Fitting a nanobody to a mixed surface on RuvC

A binder at this site has to cover greasy methionine, leucine and isoleucine side chains while also accommodating a charged glutamate, an arginine and exposed backbone. Burying the greasy groups generally pays, but burying polar ones without a partner has a cost. The surface is mostly helical and belongs to RuvC, the bacterial enzyme that cuts Holliday junctions.

Target sequence: MKIIGIDPGFGRMGYAIVEKTGQKEKLIEADCIQTKTGQKHEARLLQLGQSLETIIKKHKPQALAVEKLYFAKNQKTALAVAEARGVVLYLAGFYQLEVLEFSPLEIKMGLTGYGRADKNQIKKMLRLILKNNDLPKLDDATDAIAIALIGLSRAYPHLS

Starting nanobody: QVQLQESGGGLVQSGGSLRLSCAASRNIFIFFVIGWYRQAPGNQRELVASILLVGFTSYVDSVKGRFTISRDIAENTVYLQMNSLNPEDTAVYYCKGVEAIGDEAYDYWGKGTQVTVSS

Backbone model:
Amino acid sequence: MKIIGIDPGFGRMGYAIVEKTGQKEKLIEADCIQTKTGQKHEARLLQLGQSLETIIKKHKPQALAVEKLYFAKNQKTALAVAEARGVVLYLAGFYQLEVLEFSPLEIKMGLTGYGRADKNQIKKMLRLILKNNDLPKLDDATDAIAIALIGLSRAYPHLS
Amino acid sequence: QVQLQESGGGLVQSGGSLRLSCAASRNIFIFFVIGWYRQAPGNQRELVASILLVGFTSYVDSVKGRFTISRDIAENTVYLQMNSLNPEDTAVYYCKGVEAIGDEAYDYWGKGTQVTVSS
């Protein structure tokens, strides 16, 4: 079972590919898709979509996990993130990926047992679950790993 | 709405073993955390063992190496295998499931099962 996790963002979008074979969870790839400031808005969305499509075609995941969108009062950032999330969902629909959505509470609870877990507690659990101390340095990529693992756990029993 | 039912408690001699079961009325994957708790007379209810949605298990120090939490997806059941029991393990054992929906968490408790360890 292979799943892609997405931490949605416009300037920088985190993604992670995780796989479960039997009892073994493995991090295949985690990074960020970055778009350059100074390009037109529509060109940046196109670049983001093309980059994500390449990742989907390369890894051929069966499902896509994404964090539920919560609006902050920074309207410019919130709208751009919503547009980027729209591109993600379009590609999930196009490639017929099962979509799983999780709140921050659901992710924290599922990884640590605590709904108010901090970043360090989450990262500790990621290292333990994946048996990997070399997590990506960018928070967007590590957040995508967390989303992917929760999605993998929720999807795996039903797809086996 | 969700119901949890513990079973497998009873009287056992020191050094003995018991296996507790917690059967859920719905798919156990609605729970992001499932735990076994215990309460001895005059004490507060304490966590004994937990299993996360991701499958990671945790134990309090007093039972580590003696107790094992596990789950059977096909049976919608969580187990607590208790080995090398001693009188200090005497308590009512409770199963708890935690469902998270959006930004709300909901606790579901079983009614408990008595475990009595004689010396």

Nothing here is measured: every structure and every effect on binding is a computed prediction.

Each mutant is compared with the parent sequence, meaning the best design so far. Numbering runs sequentially along each chain, without an antibody numbering scheme. Edits are always in the binder, and three-letter residues are the target's unless marked as the binder's.

Valine 54, in CDR2, rests against Ile129. How does changing valine 54 to isoleucine affect binding?

Result: It leaves predicted binding as is. Isoleucine also reaches Leu111, to no clear benefit, so valine stays.

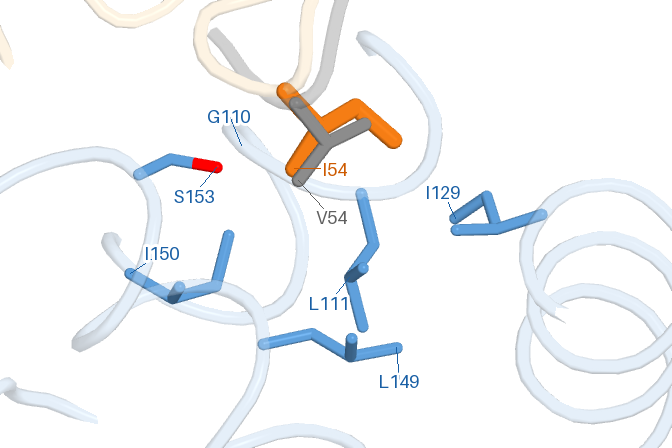
Valine 54 to isoleucine near Leu111 and Ile129, with the old side chain gray, the new one orange and target residues blue. These views use one predicted model apiece and draw its polar contacts as dashes; only those that persist from model to model count as bonds in the text.

Aspartate 103, in CDR3, only grazes Tyr70, Ser103 and Leu105. Say we change aspartate 103 to methionine: gain, loss or no real change?

Result: A predicted gain, and the edit is kept. Methionine settles against Tyr70, Pro104 and Leu105. This largely nonpolar patch probably suits a flexible, greasy chain better than a carboxylate that prefers water.

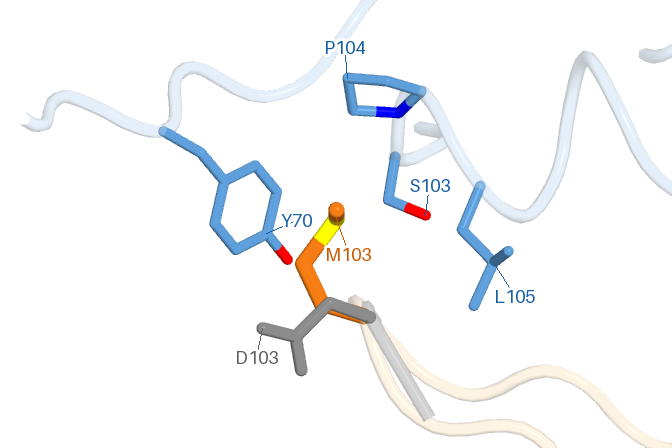
Aspartate 103 to methionine beside Tyr70, Ser103, Pro104 and Leu105.

Alanine 105, also in CDR3, just brushes Leu105 and Met109. Does the binder attach better after alanine 105 to methionine?

Result: No, about as before in the prediction, and the parent stands. Methionine presses against both residues, but binder Leu52 slips off Leu111, perhaps offsetting that.

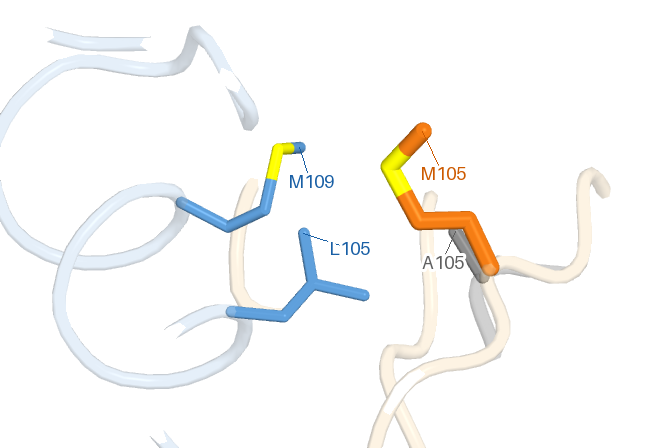
Alanine 105 to methionine beside Leu105 and Met109.

Valine 54 still sits against Ile129. Would valine 54 to isoleucine make a difference now that the binder carries methionine 103?

Result: No, essentially none is predicted. Isoleucine again adds Leu111, while binder Leu53 loses Ile150. Valine remains.

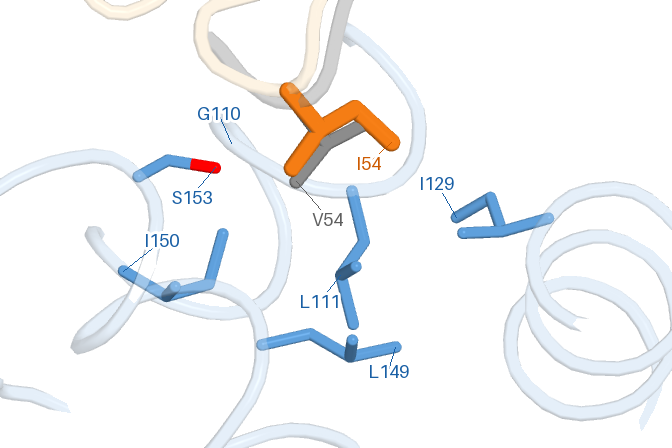
Valine 54 to isoleucine among Leu111, Ile129 and Ile150.

In CDR1, valine 33 touches Met109 and Gly113. In CDR2, leucine 52 touches Leu111 and Thr112, and leucine 53 touches Ile150. Alanine 105 skims Leu105 and Met109. What follows from valine 33 to isoleucine, leucine 52 to arginine, leucine 53 to valine and alanine 105 to aspartate?

Result: Predicted binding erodes sharply, and the mutant is dropped. It has no reliable placement on the target. New charges beside greasy surface may be responsible, but no edit can be singled out.

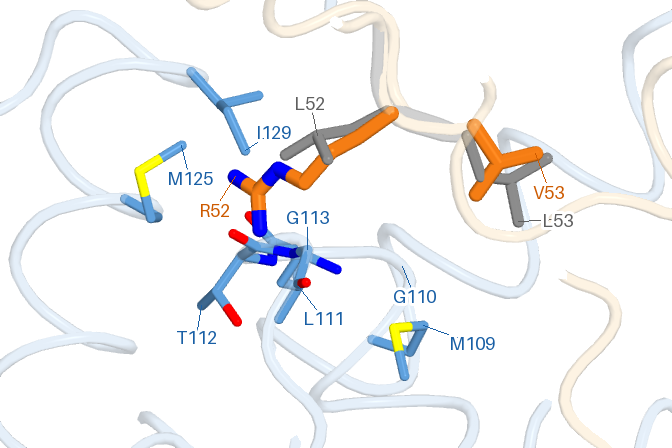
Leucine 52 to arginine and leucine 53 to valine, overlaid on the parent's pose near Leu111, Thr112 and Met125.

The backbone of glycine 102, in CDR3, hydrogen-bonds to Ser103 and Glu106. Is glycine 102 to tyrosine a gain, a loss or neither?

Result: A predicted loss, so glycine stays. The bonds survive and the ring adds contact with Lys68 and Ser103, so the contacts don't explain it. Possibly the loop needs glycine's backbone freedom.

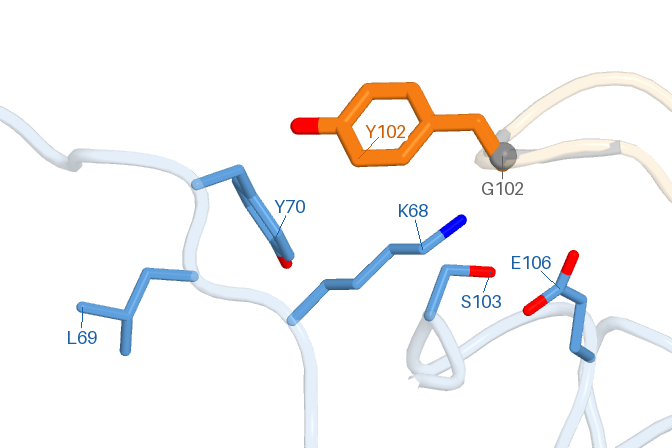
Glycine 102 to tyrosine near Lys68, Ser103 and Glu106.

Phenylalanine 56, in CDR2, lies against Met125 and Leu128. Does phenylalanine 56 to isoleucine help the binder attach?

Result: No, modelled binding is about as before, and the parent stands. Isoleucine keeps both partners and adds Ile129, while binder Leu52 loses Leu111. This greasy patch apparently doesn't require a ring.

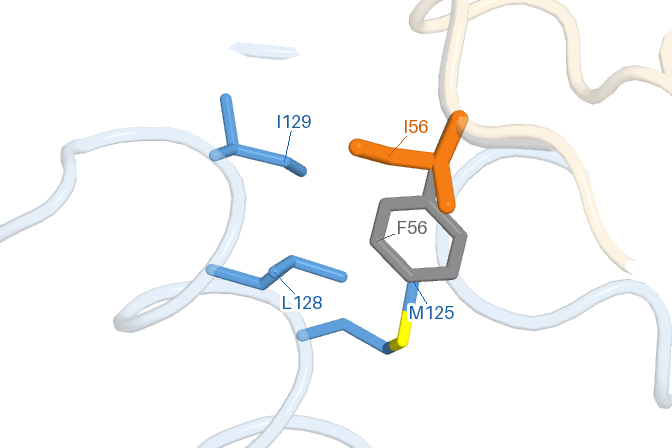
Phenylalanine 56 to isoleucine against Met125, Leu128 and Ile129.

Valine 54 touches Ile129, and phenylalanine 56 touches Met125 and Leu128. In CDR3, isoleucine 101 grazes Glu106, as alanine 105 does Leu105 and Met109. Would valine 54 to asparagine, phenylalanine 56 to isoleucine, isoleucine 101 to asparagine and alanine 105 to valine alter binding?

Result: Yes, it is predicted to weaken, and the edits are discarded. Valine 105 meets Leu105 and Met109, but asparagine 54 only skims the target and isoleucine 56 holds just Ile129. Thinner hydrophobic contact along CDR2 is a plausible cause, though untested in isolation.

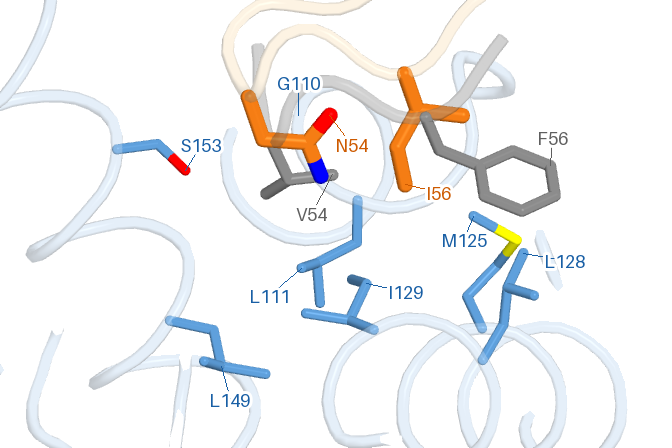
Valine 54 to asparagine and phenylalanine 56 to isoleucine near Met125, Leu128 and Ile129.

Leucine 52 meets Leu111 and Thr112, leucine 53 meets Ile150, phenylalanine 56 meets Met125 and Leu128, and alanine 100 meets Glu106. What comes of leucine 52 to methionine, leucine 53 to valine, phenylalanine 56 to histidine and alanine 100 to glycine?

Result: Computed binding erodes badly, and the parent stands. No dependable binding arrangement emerges. Reshaping so much of CDR2 may spoil its fit, but the blame can't be divided.

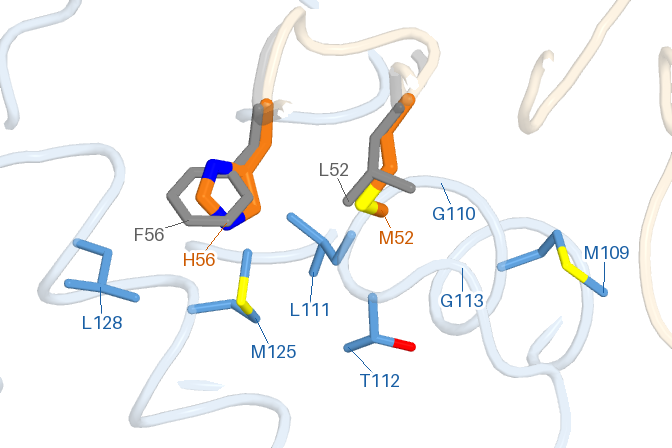
Leucine 52 to methionine and phenylalanine 56 to histidine, overlaid on the parent's pose near Leu111, Met125 and Leu128.

Phenylalanine 32, in CDR1, touches Glu106, Met109, Gly110 and Arg154. Leucine 52 covers Leu111 and Thr112, valine 54 covers Ile129, and methionine 103 covers Tyr70, Pro104 and Leu105. Say we combine phenylalanine 32 to arginine, leucine 52 to glutamine, valine 54 to isoleucine and methionine 103 to arginine: gain, loss or neither?

Result: A large predicted loss, and nothing is kept. The binder's position becomes uncertain. Polar or charged groups replace nonpolar anchors in every CDR, which may be too much at once.

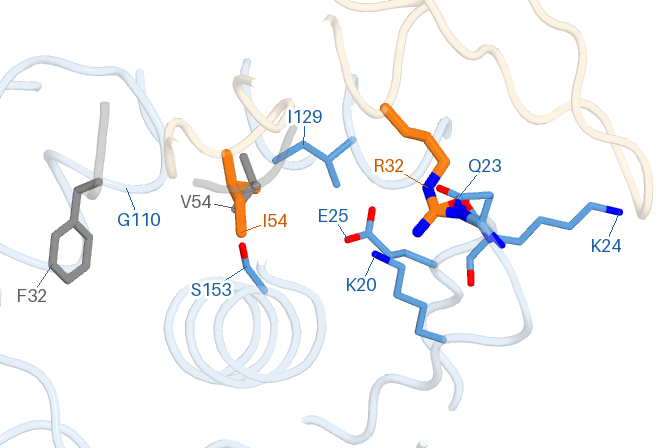
Phenylalanine 32 to arginine and valine 54 to isoleucine, shown with Glu25, Gly110, Ile129 and Ser153.

Leucine 52 lies against Leu111 and Thr112. Does the binder attach better with leucine 52 to arginine alone?

Result: No, it is predicted to attach less well, so leucine stays. Arginine hydrogen-bonds to the backbone of both residues and reaches Gly113 and Met125, while binder Gly102 loses its bond to Glu106. The new bonds probably don't repay pulling a charge out of water.

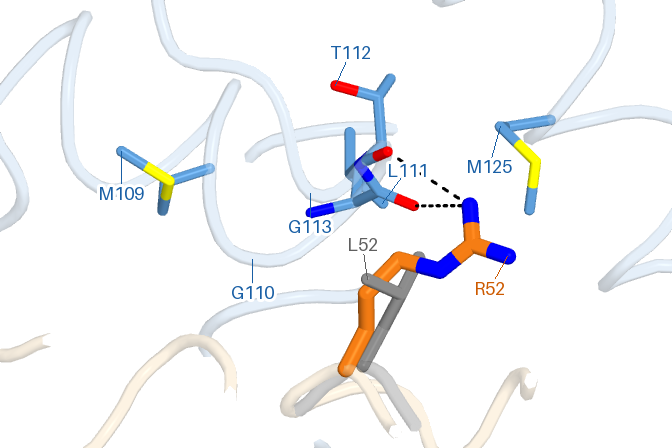
Leucine 52 to arginine near Leu111, Thr112, Gly113 and Met125.

Phenylalanine 32 sits among Glu106, Met109, Gly110 and Arg154. Would phenylalanine 32 to tyrosine make the binder behave any differently?

Result: Yes, it is expected to bind more strongly, and tyrosine joins the parent sequence. It keeps those contacts and adds a hydrogen bond to Arg154. A ring with a polar tip seems well matched to a nonpolar spot bordered by charges.

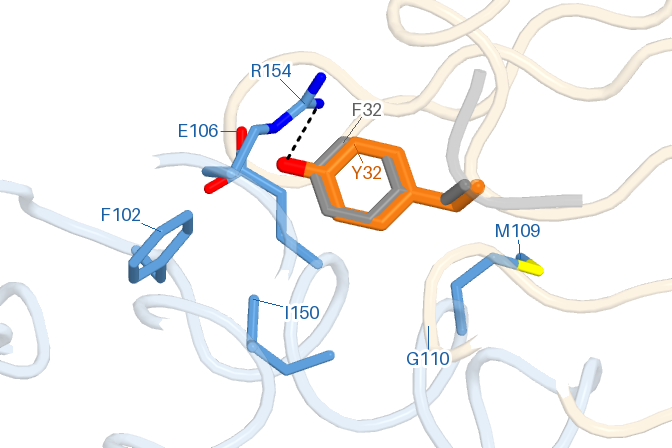
Phenylalanine 32 to tyrosine among Glu106, Met109, Gly110 and Arg154.

Isoleucine 30, in CDR1, has only glancing contact with Arg154. How does isoleucine 30 to arginine change binding?

Result: It leaves modelled binding as is and isn't adopted here. The new charge sits near the like-charged Arg154. Binder Tyr32 gains a bond to Glu106 as binder Gly102 loses one, so the shifts may cancel.

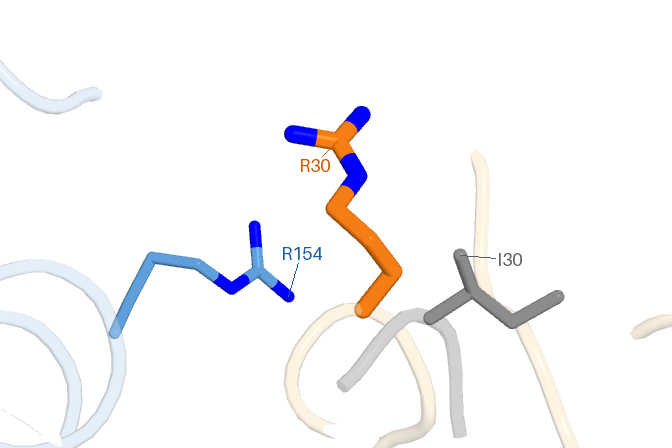
Isoleucine 30 to arginine beside Arg154.

Phenylalanine 29, in CDR1, bonds through its backbone to Arg154 and touches His158. Leucine 53 now meets Ile150, Ser153 and Arg154, while isoleucines 30 and 101 graze Arg154 and Glu106 respectively. Is there a gain or loss from phenylalanine 29 to tyrosine, isoleucine 30 to proline, leucine 53 to isoleucine and isoleucine 101 to leucine?

Result: No real predicted change, and the parent stands. Position 29 loses its bond, isoleucine 53 gains a backbone bond to Ser153, and positions 30 and 101 make no lasting contact. These edges seem forgiving.

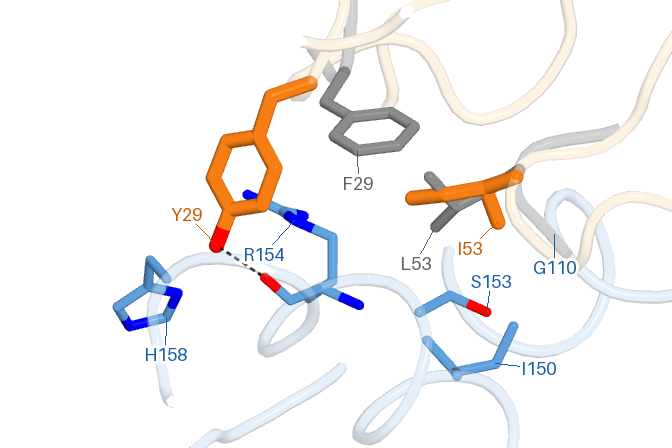
Phenylalanine 29 to tyrosine and leucine 53 to isoleucine near Ser153, Arg154 and His158.

Isoleucine 101 only brushes Glu106. Does isoleucine 101 to histidine improve attachment?

Result: No, it is computed to be about as before, and isoleucine stays. Histidine is similarly detached, and binder Ala100 and Gly102 loosen from Glu106. This side chain probably contributes little.

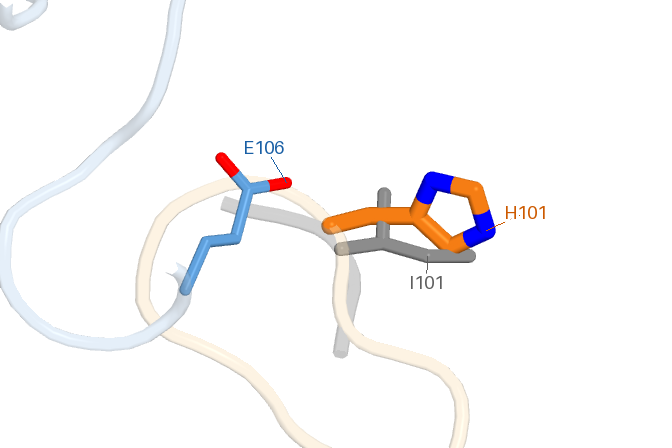
Isoleucine 101 to histidine beside Glu106.

Leucine 52 still covers Leu111 and Thr112. Would leucine 52 to histidine change binding?

Result: Yes, weaker binding is predicted, so leucine remains. Histidine hydrogen-bonds to the Leu111 backbone and touches Thr112 and Gly113. As with arginine, polar bonding seems a poor trade for leucine's greasy surface.

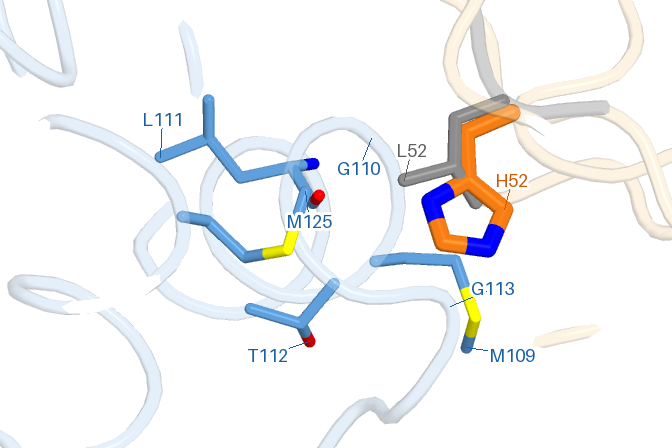
Leucine 52 to histidine near Leu111, Thr112 and Gly113.

Tyrosine 32 bonds to Arg154 and touches Glu106, Met109 and Gly110. Leucine 53 meets Ile150, Ser153 and Arg154, phenylalanine 56 meets Met125, Leu128 and Ile129, and isoleucine 101 skims Glu106. What is the effect of tyrosine 32 to histidine, leucine 53 to tyrosine, phenylalanine 56 to methionine and isoleucine 101 to valine?

Result: Predicted binding erodes, and the mutant is set aside. Tyrosine 53 bonds to Arg154, but histidine 32 and the backbone of binder Phe29 don't, and methionine 56 misses Leu128. Loosening CDR1 from Arg154 may contribute.

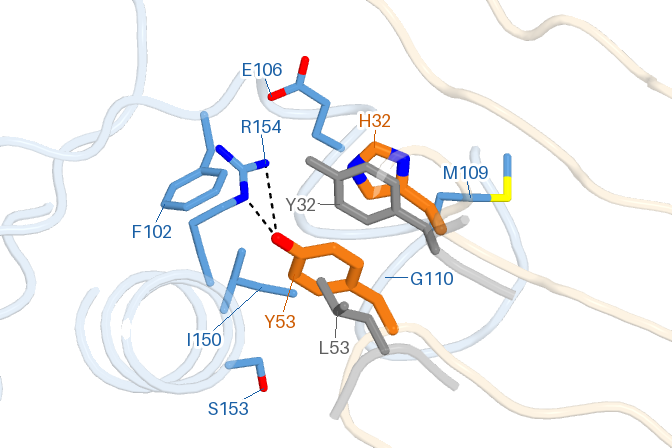
Tyrosine 32 to histidine and leucine 53 to tyrosine near Glu106, Ile150 and Arg154.

Isoleucines 30 and 101 graze Arg154 and Glu106 respectively. Phenylalanine 56 covers Met125, Leu128 and Ile129, and valine 98, in CDR3, touches Met109. Say we make isoleucine 30 to arginine, phenylalanine 56 to tyrosine, valine 98 to glutamate and isoleucine 101 to histidine: gain, loss or neither?

Result: A predicted gain, and all four are kept. Tyrosine 56 holds Met125 and Leu128, while the other new residues hardly reach the target. Binder Tyr32 adds a bond to Glu106 and binder Val54 gains Gly110 and Leu111, though binder Val33 loses Met109 and binder Leu52 loses Leu111. The edits at 30 and 101 were each neutral alone, which hints at 56, 98 or the combination, but the contacts don't settle it.

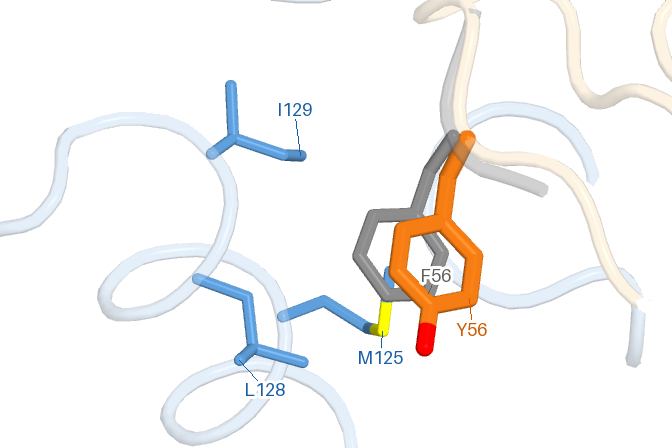
Phenylalanine 56 to tyrosine against Met125, Leu128 and Ile129.

This mutant is the best overall, with a confidently modelled interface and predicted binding far better than at the start. It carries arginine 30, tyrosine 32, tyrosine 56, glutamate 98, histidine 101 and methionine 103.

Final nanobody: QVQLQESGGGLVQSGGSLRLSCAASRNIFRFYVIGWYRQAPGNQRELVASILLVGYTSYVDSVKGRFTISRDIAENTVYLQMNSLNPEDTAVYYCKGEEAHGMEAYDYWGKGTQVTVSS

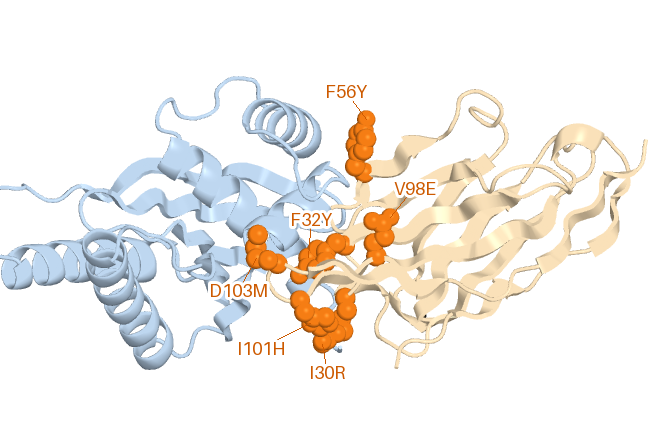
The final complex, with RuvC pale blue, the nanobody pale orange and side chains that differ from the start as orange spheres.

The predictions favor nonpolar cover with polar groups placed where they find partners. The clearest preferences are tyrosine at binder position 32, lying against Met109 and Gly110 while bonding to Glu106 and Arg154, and methionine at 103, against Tyr70 and Leu105. In CDR2 they favor leucine at 52 by Thr112, valine or isoleucine at 54 by Ile129, and a ring or sizeable hydrophobe at 56 over Met125 and Leu128. Glycine suits 102, whose backbone bonds to Ser103, while 30 and 101 tolerate variety.

They disfavor arginine or histidine at 52, tyrosine at 102, and making several nonpolar anchors polar at once. Extra contacts alone, even hydrogen bonds, are no guarantee of better predicted binding.